Antibody variants against a Bacillales HTH LytTR-type domain-containing protein

Target sequence: MRLIASQSYLTVTRVIKWNKQHYITNEHELYLYEEKIVTKMEQFLIEDVYDITYRPFSTEFGFLYLHTNRGVFPFRTKNKPYQFIEEYKGLRKNNE

Starting antibody Fv, numbered sequentially along each chain: VH: QVQLVQSGAEVKKPGASVKVSCKASGYTFTSYIIHWVRQAPGQGLEWMGRIHPRTGSTKYAPRLQDRVTMTRDTSTSTVYMELSSLRSEDTAVYYCARADLFNGIDYWGQGTTVTVSS VL: DVVMTQSPLSLPVTLGQPASISCKSSQSLKEVGLDGNLHWFQQRPGQSPRRLIYKISNRASGVPDRFSGSGSGTDFTLKISRVEAEDVGVYYCMQDLYYPHTFGQGTRLEIK

All structures and outcomes here are a model's predictions, and none comes from an experiment.

1. With the starting design as the running best, what is the effect of leucine in place of heavy Arg54 (CDR-H2) and tyrosine in place of heavy Phe102 (CDR-H3)? Result: The design is far less likely to bind, by the model, and is dropped. Arg54 forms a salt bridge with target Asp48, hydrogen-bonds to the backbone of target Glu47 and rests against target Asn69, while Phe102 meets target Gln43. The variant cannot be placed reliably on the target. Losing arginine's charge beside acidic residues is a plausible cause, though the tyrosine may contribute.

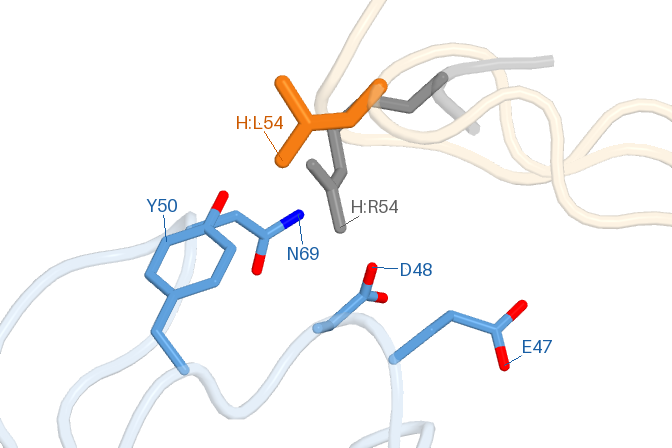
Leucine (orange) in place of heavy Arg54 (gray), with target Glu47, Asp48, Tyr50 and Asn69 in blue. Only one of the repeated predictions is pictured each time, with dashes for its possible hydrogen bonds; the text counts only contacts that most of the models share.

2. How does methionine in place of heavy Phe102 fare? Result: This design is expected to be a stronger binder and becomes the running best. Methionine keeps the contact with target Gln43 and also reaches target Glu42, perhaps because a flexible chain follows this surface better than a rigid ring. Elsewhere, heavy Arg54 settles against target Asp48, while heavy Ile33 leaves target Leu45 and heavy Lys59 loses its salt bridge to target Glu35.

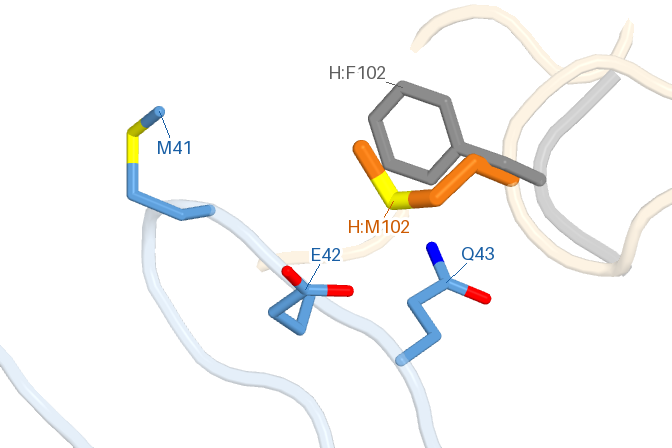
Methionine in place of heavy Phe102, with target Met41, Glu42 and Gln43.

3. What follows from phenylalanine in place of heavy Leu101, in CDR-H3? Result: The predicted effect is negative, so leucine stays. Leucine lies along the target strand at Gln43, Phe44 and Leu45, of which phenylalanine keeps only Leu45. Heavy Lys59 regains its salt bridge, but heavy His52 and Arg54 lose packing contacts, suggesting that the larger ring disturbs the fit of CDR-H2.

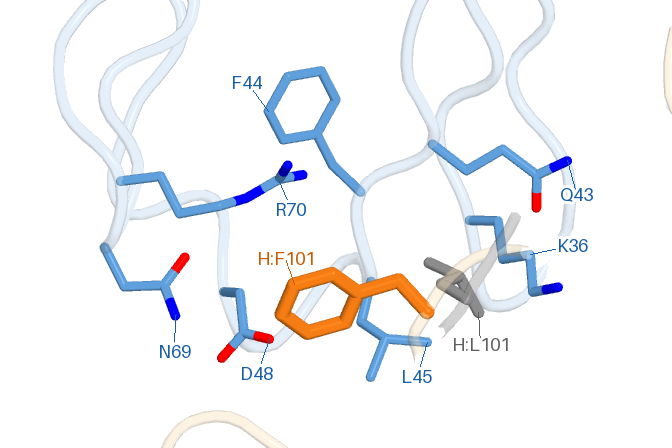
Phenylalanine in place of heavy Leu101, with target residues including Gln43, Phe44 and Leu45.

4. What happens with asparagine in place of heavy Thr55 (CDR-H2) and isoleucine in place of light Leu34 (CDR-L1)? Result: The pair is predicted to be very damaging and is not kept. Thr55 hydrogen-bonds to target Glu47 and sits against it, while Leu34 contacts target Tyr33, Lys36 and Val38. Either fit could depend on side-chain shape, but the variant yields no dependable structure to show which suffers.

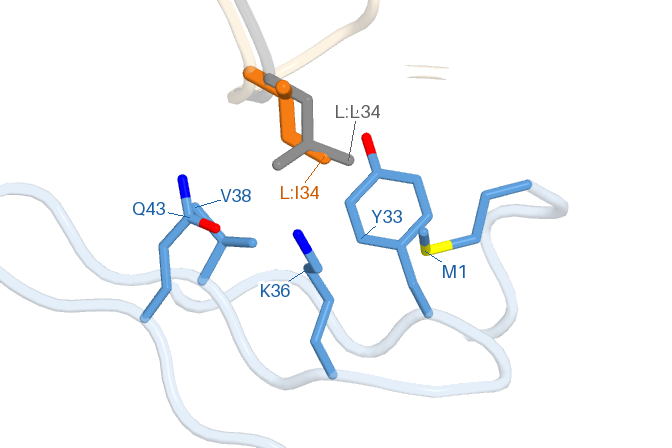
Isoleucine in place of light Leu34, with target residues including Tyr33, Lys36 and Val38.

5. How does the design respond to isoleucine in place of heavy Thr55 and lysine in place of heavy Leu101? Result: A much weaker binder is expected, and the running best stands. The new contacts are too uncertain to describe. Isoleucine lacks the hydroxyl that threonine offers target Glu47, and lysine brings a charge to a position facing target Phe44 and Leu45, so either replacement could be responsible.

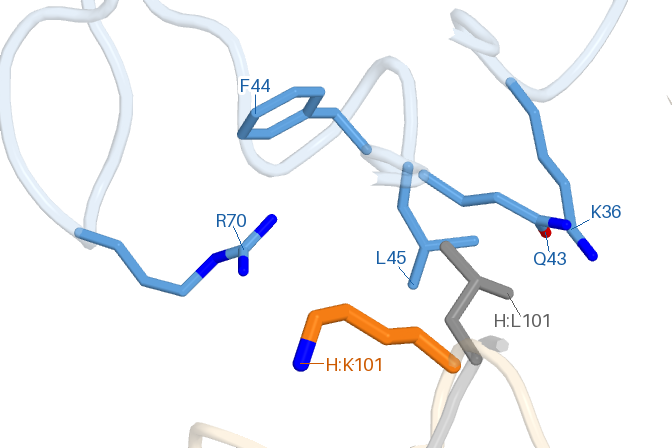
Lysine in place of heavy Leu101, with target Lys36, Gln43, Phe44, Leu45 and Arg70.

6. What comes of alanine in place of light Val32 (CDR-L1) and isoleucine in place of light Leu97 (CDR-L3)? Result: The pair is predicted to be tolerated, with no clear gain, and is not carried forward. Like valine, alanine touches target Tyr31 and uses its backbone to hydrogen-bond to target Tyr33. Light position 97 only grazes target Met1 either way. Light Leu34 loses contact with target Lys36 and heavy Lys59 regains its salt bridge, but the interface is largely preserved.

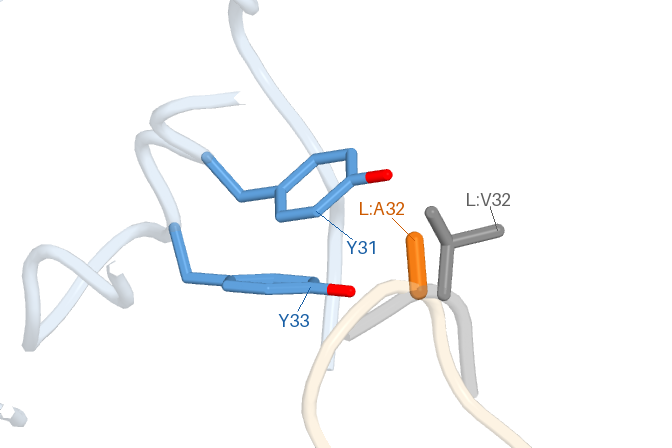
Alanine in place of light Val32, with target Tyr31 and Tyr33.

7. What is the effect of tyrosine in place of heavy His52 (CDR-H2) and glutamine in place of light Glu31 (CDR-L1)? Result: By the model, this design is more likely to bind, and both replacements join the running best. Tyrosine repeats histidine's contacts with target Leu45, Glu47 and Asp48, including the hydrogen bond to Asp48. Glutamate hardly reaches target Met1 and Tyr33, whereas glutamine lies against Met1 and hydrogen-bonds to its backbone. Heavy Arg54 loses packing against target Asp48 and Tyr50. The larger ring or the neutral amide could explain the gain, but neither is tested alone.

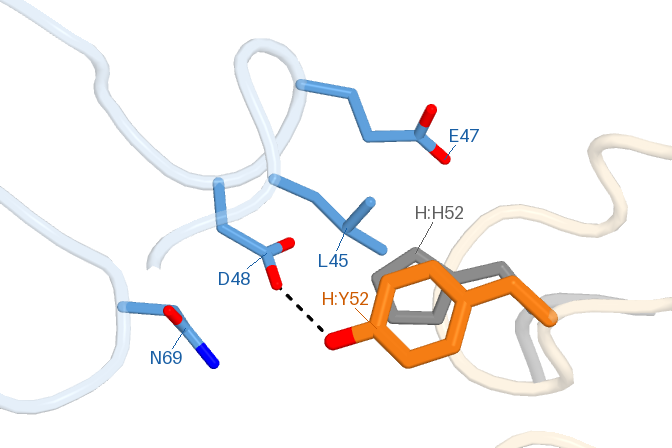
Tyrosine in place of heavy His52, with target Leu45, Glu47, Asp48 and Asn69.

8. How does asparagine in place of heavy Met102 compare? Result: The predicted effect is neutral, and methionine stays. Methionine spans target Met41, Glu42 and Gln43, while the shorter, polar asparagine meets only Gln43. The wider reach therefore seems dispensable, and it may not be why methionine outranks phenylalanine in design 2.

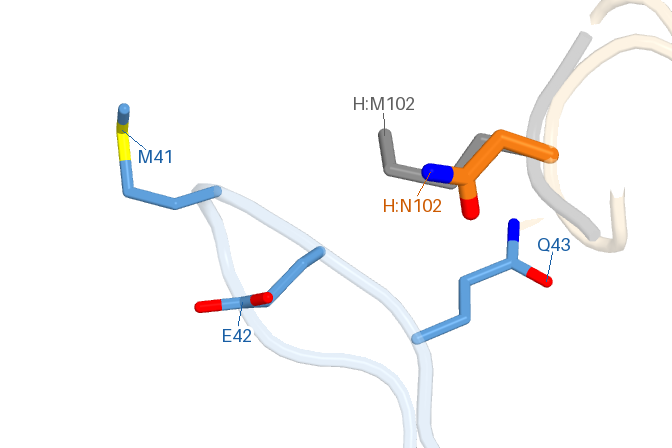
Asparagine in place of heavy Met102, with target Met41, Glu42 and Gln43.

9. What does isoleucine in place of heavy Leu101 do? Result: It is predicted to be harmless but no better, so leucine remains. Isoleucine keeps target Leu45, gives up target Gln43 and Phe44, and adds a hydrogen bond from its own backbone to target Lys36. Phenylalanine loses the same strand contacts and fares worse, which suggests that a moderate aliphatic size matters more than those contacts.

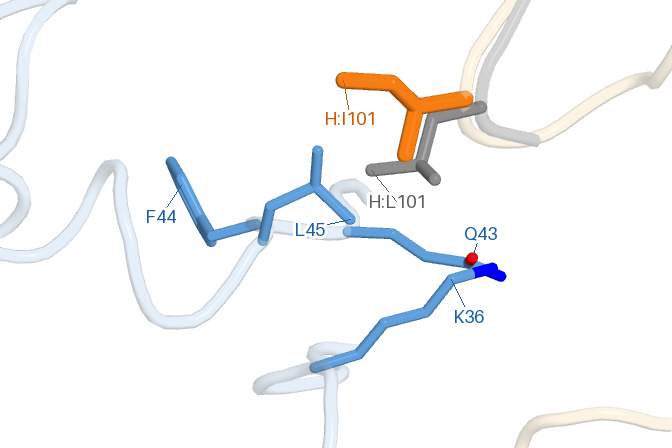
Isoleucine in place of heavy Leu101, with target Lys36, Gln43, Phe44 and Leu45.

10. What happens with glutamine in place of light Tyr99, in CDR-L3? Result: The design is about as likely to bind, by the model, and the running best is unchanged. Tyrosine leans on target Glu35 and hydrogen-bonds to it, while glutamine scarcely reaches it. That interaction appears to add little, possibly because heavy Arg50 already forms a salt bridge with the same glutamate.

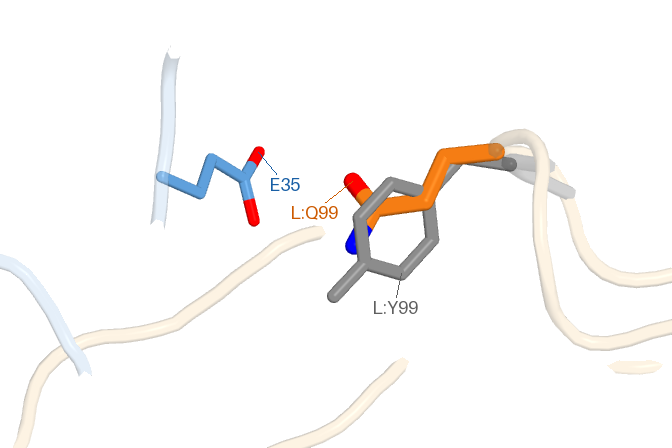
Glutamine in place of light Tyr99, with target Glu35.

11. What follows from asparagine in place of heavy Thr55 and methionine in place of light Leu97? Result: The predicted effect is strongly negative, and neither is kept. Asparagine retains the hydrogen bond to target Glu47 but loses threonine's packing there, while methionine, like leucine, only brushes target Met1. Light Gln31 loses its packing against that methionine of the target, and heavy Leu101 gains contact with target Lys36. These small shifts do not readily explain so large a drop. Designs 4 and 5 also point toward Thr55, though each case includes a second replacement.

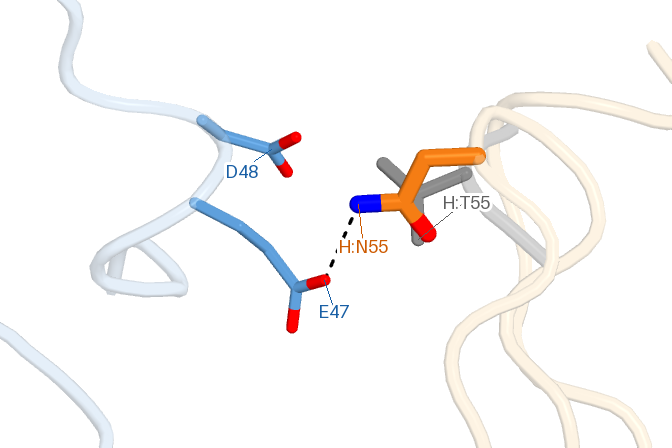
Asparagine in place of heavy Thr55, with target Glu47 and Asp48.

12. How does glycine in place of heavy Ser57, in CDR-H2, fare? Result: The replacement is predicted to be harmful, so serine stays. Serine hydrogen-bonds to target Glu47, which glycine hardly touches. The missing hydroxyl is the likely cause, although glycine may also loosen the loop.

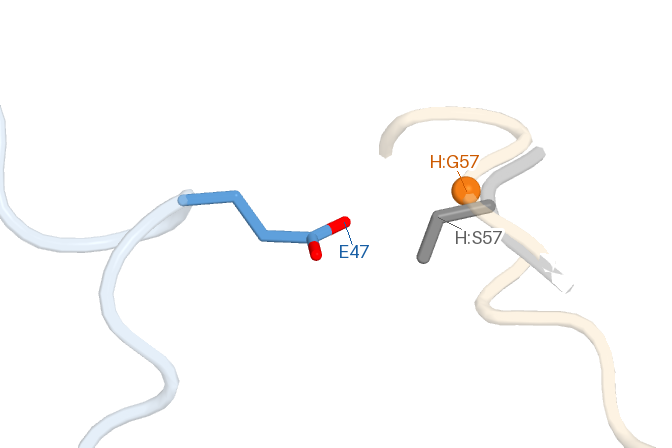
Glycine in place of heavy Ser57, with target Glu47.

13. What is the effect of isoleucine in place of light Gly33, in CDR-L1? Result: This design is expected to be a far weaker binder and is set aside. Glycine only skims target Tyr31, Val38 and Gln43, whereas isoleucine presses against target Tyr31, Tyr33 and Val38. The backbone hydrogen bond to target Tyr33 shifts from light Val32 to light Gln31. Val32 also gains contact with target Leu3, and Gln31 loses its packing against target Met1. The added bulk seems to displace the loop.

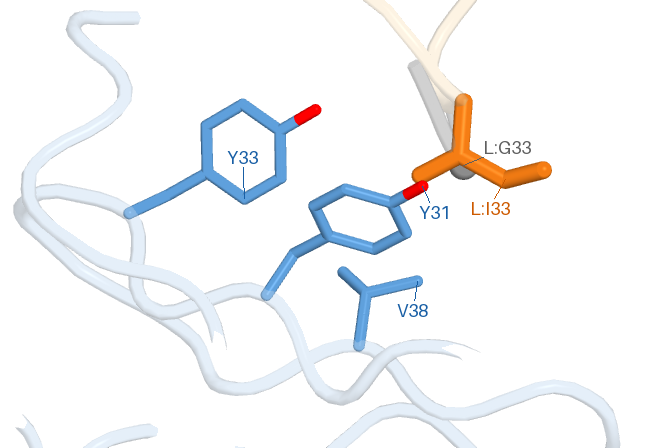
Isoleucine in place of light Gly33, with target Tyr31, Tyr33 and Val38.

14. What does valine in place of light Gly33 do? Result: It is predicted to be highly damaging, and glycine is retained. Valine adds packing against target Tyr31 and Tyr33, but the backbone hydrogen bond shifts as before. Light Gln31 again loses packing against target Met1, and light Leu34 leaves target Val38. Both variants suggest that the loop needs glycine's small size or backbone freedom more than extra contact.

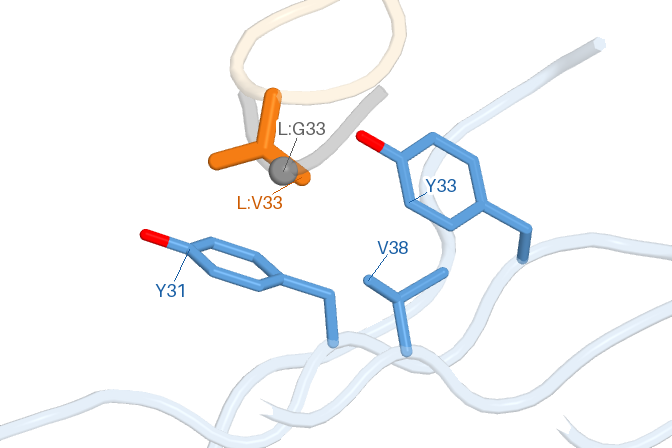
Valine in place of light Gly33, with target Tyr31, Tyr33 and Val38.

15. What comes of proline in place of light Val32? Result: The replacement is predicted to be advantageous and enters the running best. Proline preserves the contact with target Tyr31 and the backbone hydrogen bond to target Tyr33, and it adds target Leu3, although light Gln31 loses packing against target Met1. Since alanine is tolerated here in design 6, the gain may come from proline's ring steadying the loop while reaching more nonpolar surface.

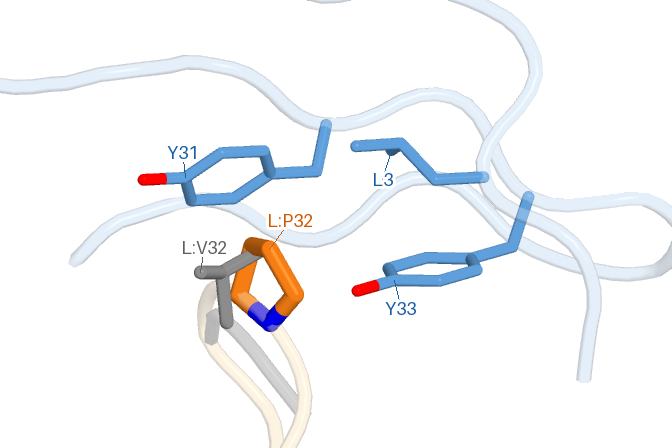
Proline in place of light Val32, with target Leu3, Tyr31 and Tyr33.

16. How does phenylalanine in place of light Tyr98, in CDR-L3, compare? Result: Predicted binding is essentially unchanged, and tyrosine stays. Tyrosine rests on target Met1, which phenylalanine only grazes, and light Leu34 loses contact with target Lys36. Neither the hydroxyl nor these contacts appear to matter much.

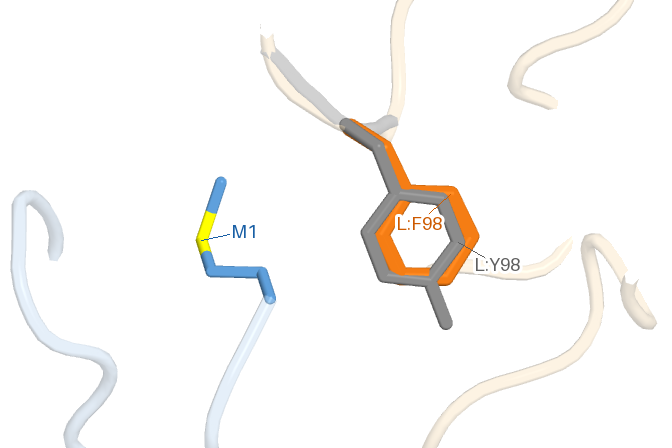
Phenylalanine in place of light Tyr98, with target Met1.

17. What happens with leucine in place of light Gln31? Result: A binder of similar strength is expected, so glutamine is kept. Leucine holds glutamine's contact with target Tyr33 but cannot make its hydrogen bond to the backbone of target Met1. That bond seems optional, a further reason not to credit it with the gain in design 7.

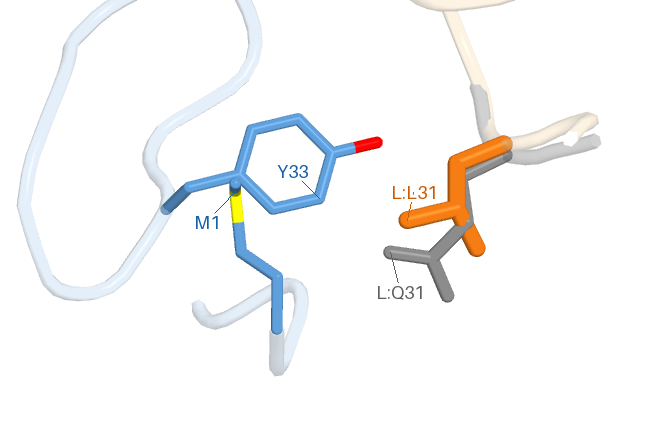
Leucine in place of light Gln31, with target Met1 and Tyr33.

The overall best is design 15, which carries heavy Tyr52 and Met102 with light Gln31 and Pro32. Its interface is modelled with confidence, and it is expected to be a far stronger binder than the start.

Final sequence: VH: QVQLVQSGAEVKKPGASVKVSCKASGYTFTSYIIHWVRQAPGQGLEWMGRIYPRTGSTKYAPRLQDRVTMTRDTSTSTVYMELSSLRSEDTAVYYCARADLMNGIDYWGQGTTVTVSS VL: DVVMTQSPLSLPVTLGQPASISCKSSQSLKQPGLDGNLHWFQQRPGQSPRRLIYKISNRASGVPDRFSGSGSGTDFTLKISRVEAEDVGVYYCMQDLYYPHTFGQGTRLEIK

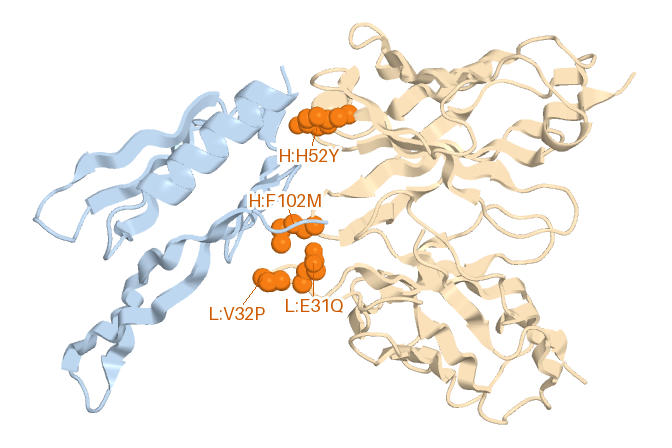
The final complex, with the target pale blue, the binder pale orange and the side chains that differ from the start as orange spheres.

The predictions favor a binder that meets target Glu47 and Asp48 with positive charge and hydrogen-bond donors, here heavy Tyr52, Arg54, Thr55 and Ser57. Of these, only Ser57 is tested alone. Beside them, the target strand around Leu45 favors a medium aliphatic side chain, leucine or isoleucine, at heavy 101. At heavy 102, methionine outranks phenylalanine, and asparagine does about as well as methionine. Heavy Arg50 pairs with target Glu35 but is never varied.

On the light chain, the predictions favor a compact CDR-L1 against target Leu3, Tyr31, Tyr33 and Val38, with proline at light 32 and glycine at light 33. Light Leu34 adds nonpolar contact, though its importance is not isolated. Light positions 31, 98 and 99 tolerate some loss of contact.

The changes to avoid, by the model, are removing the polar groups of CDR-H2, putting a large ring or possibly a charge at heavy 101, and filling light 33 with a branched side chain, even though that adds contacts.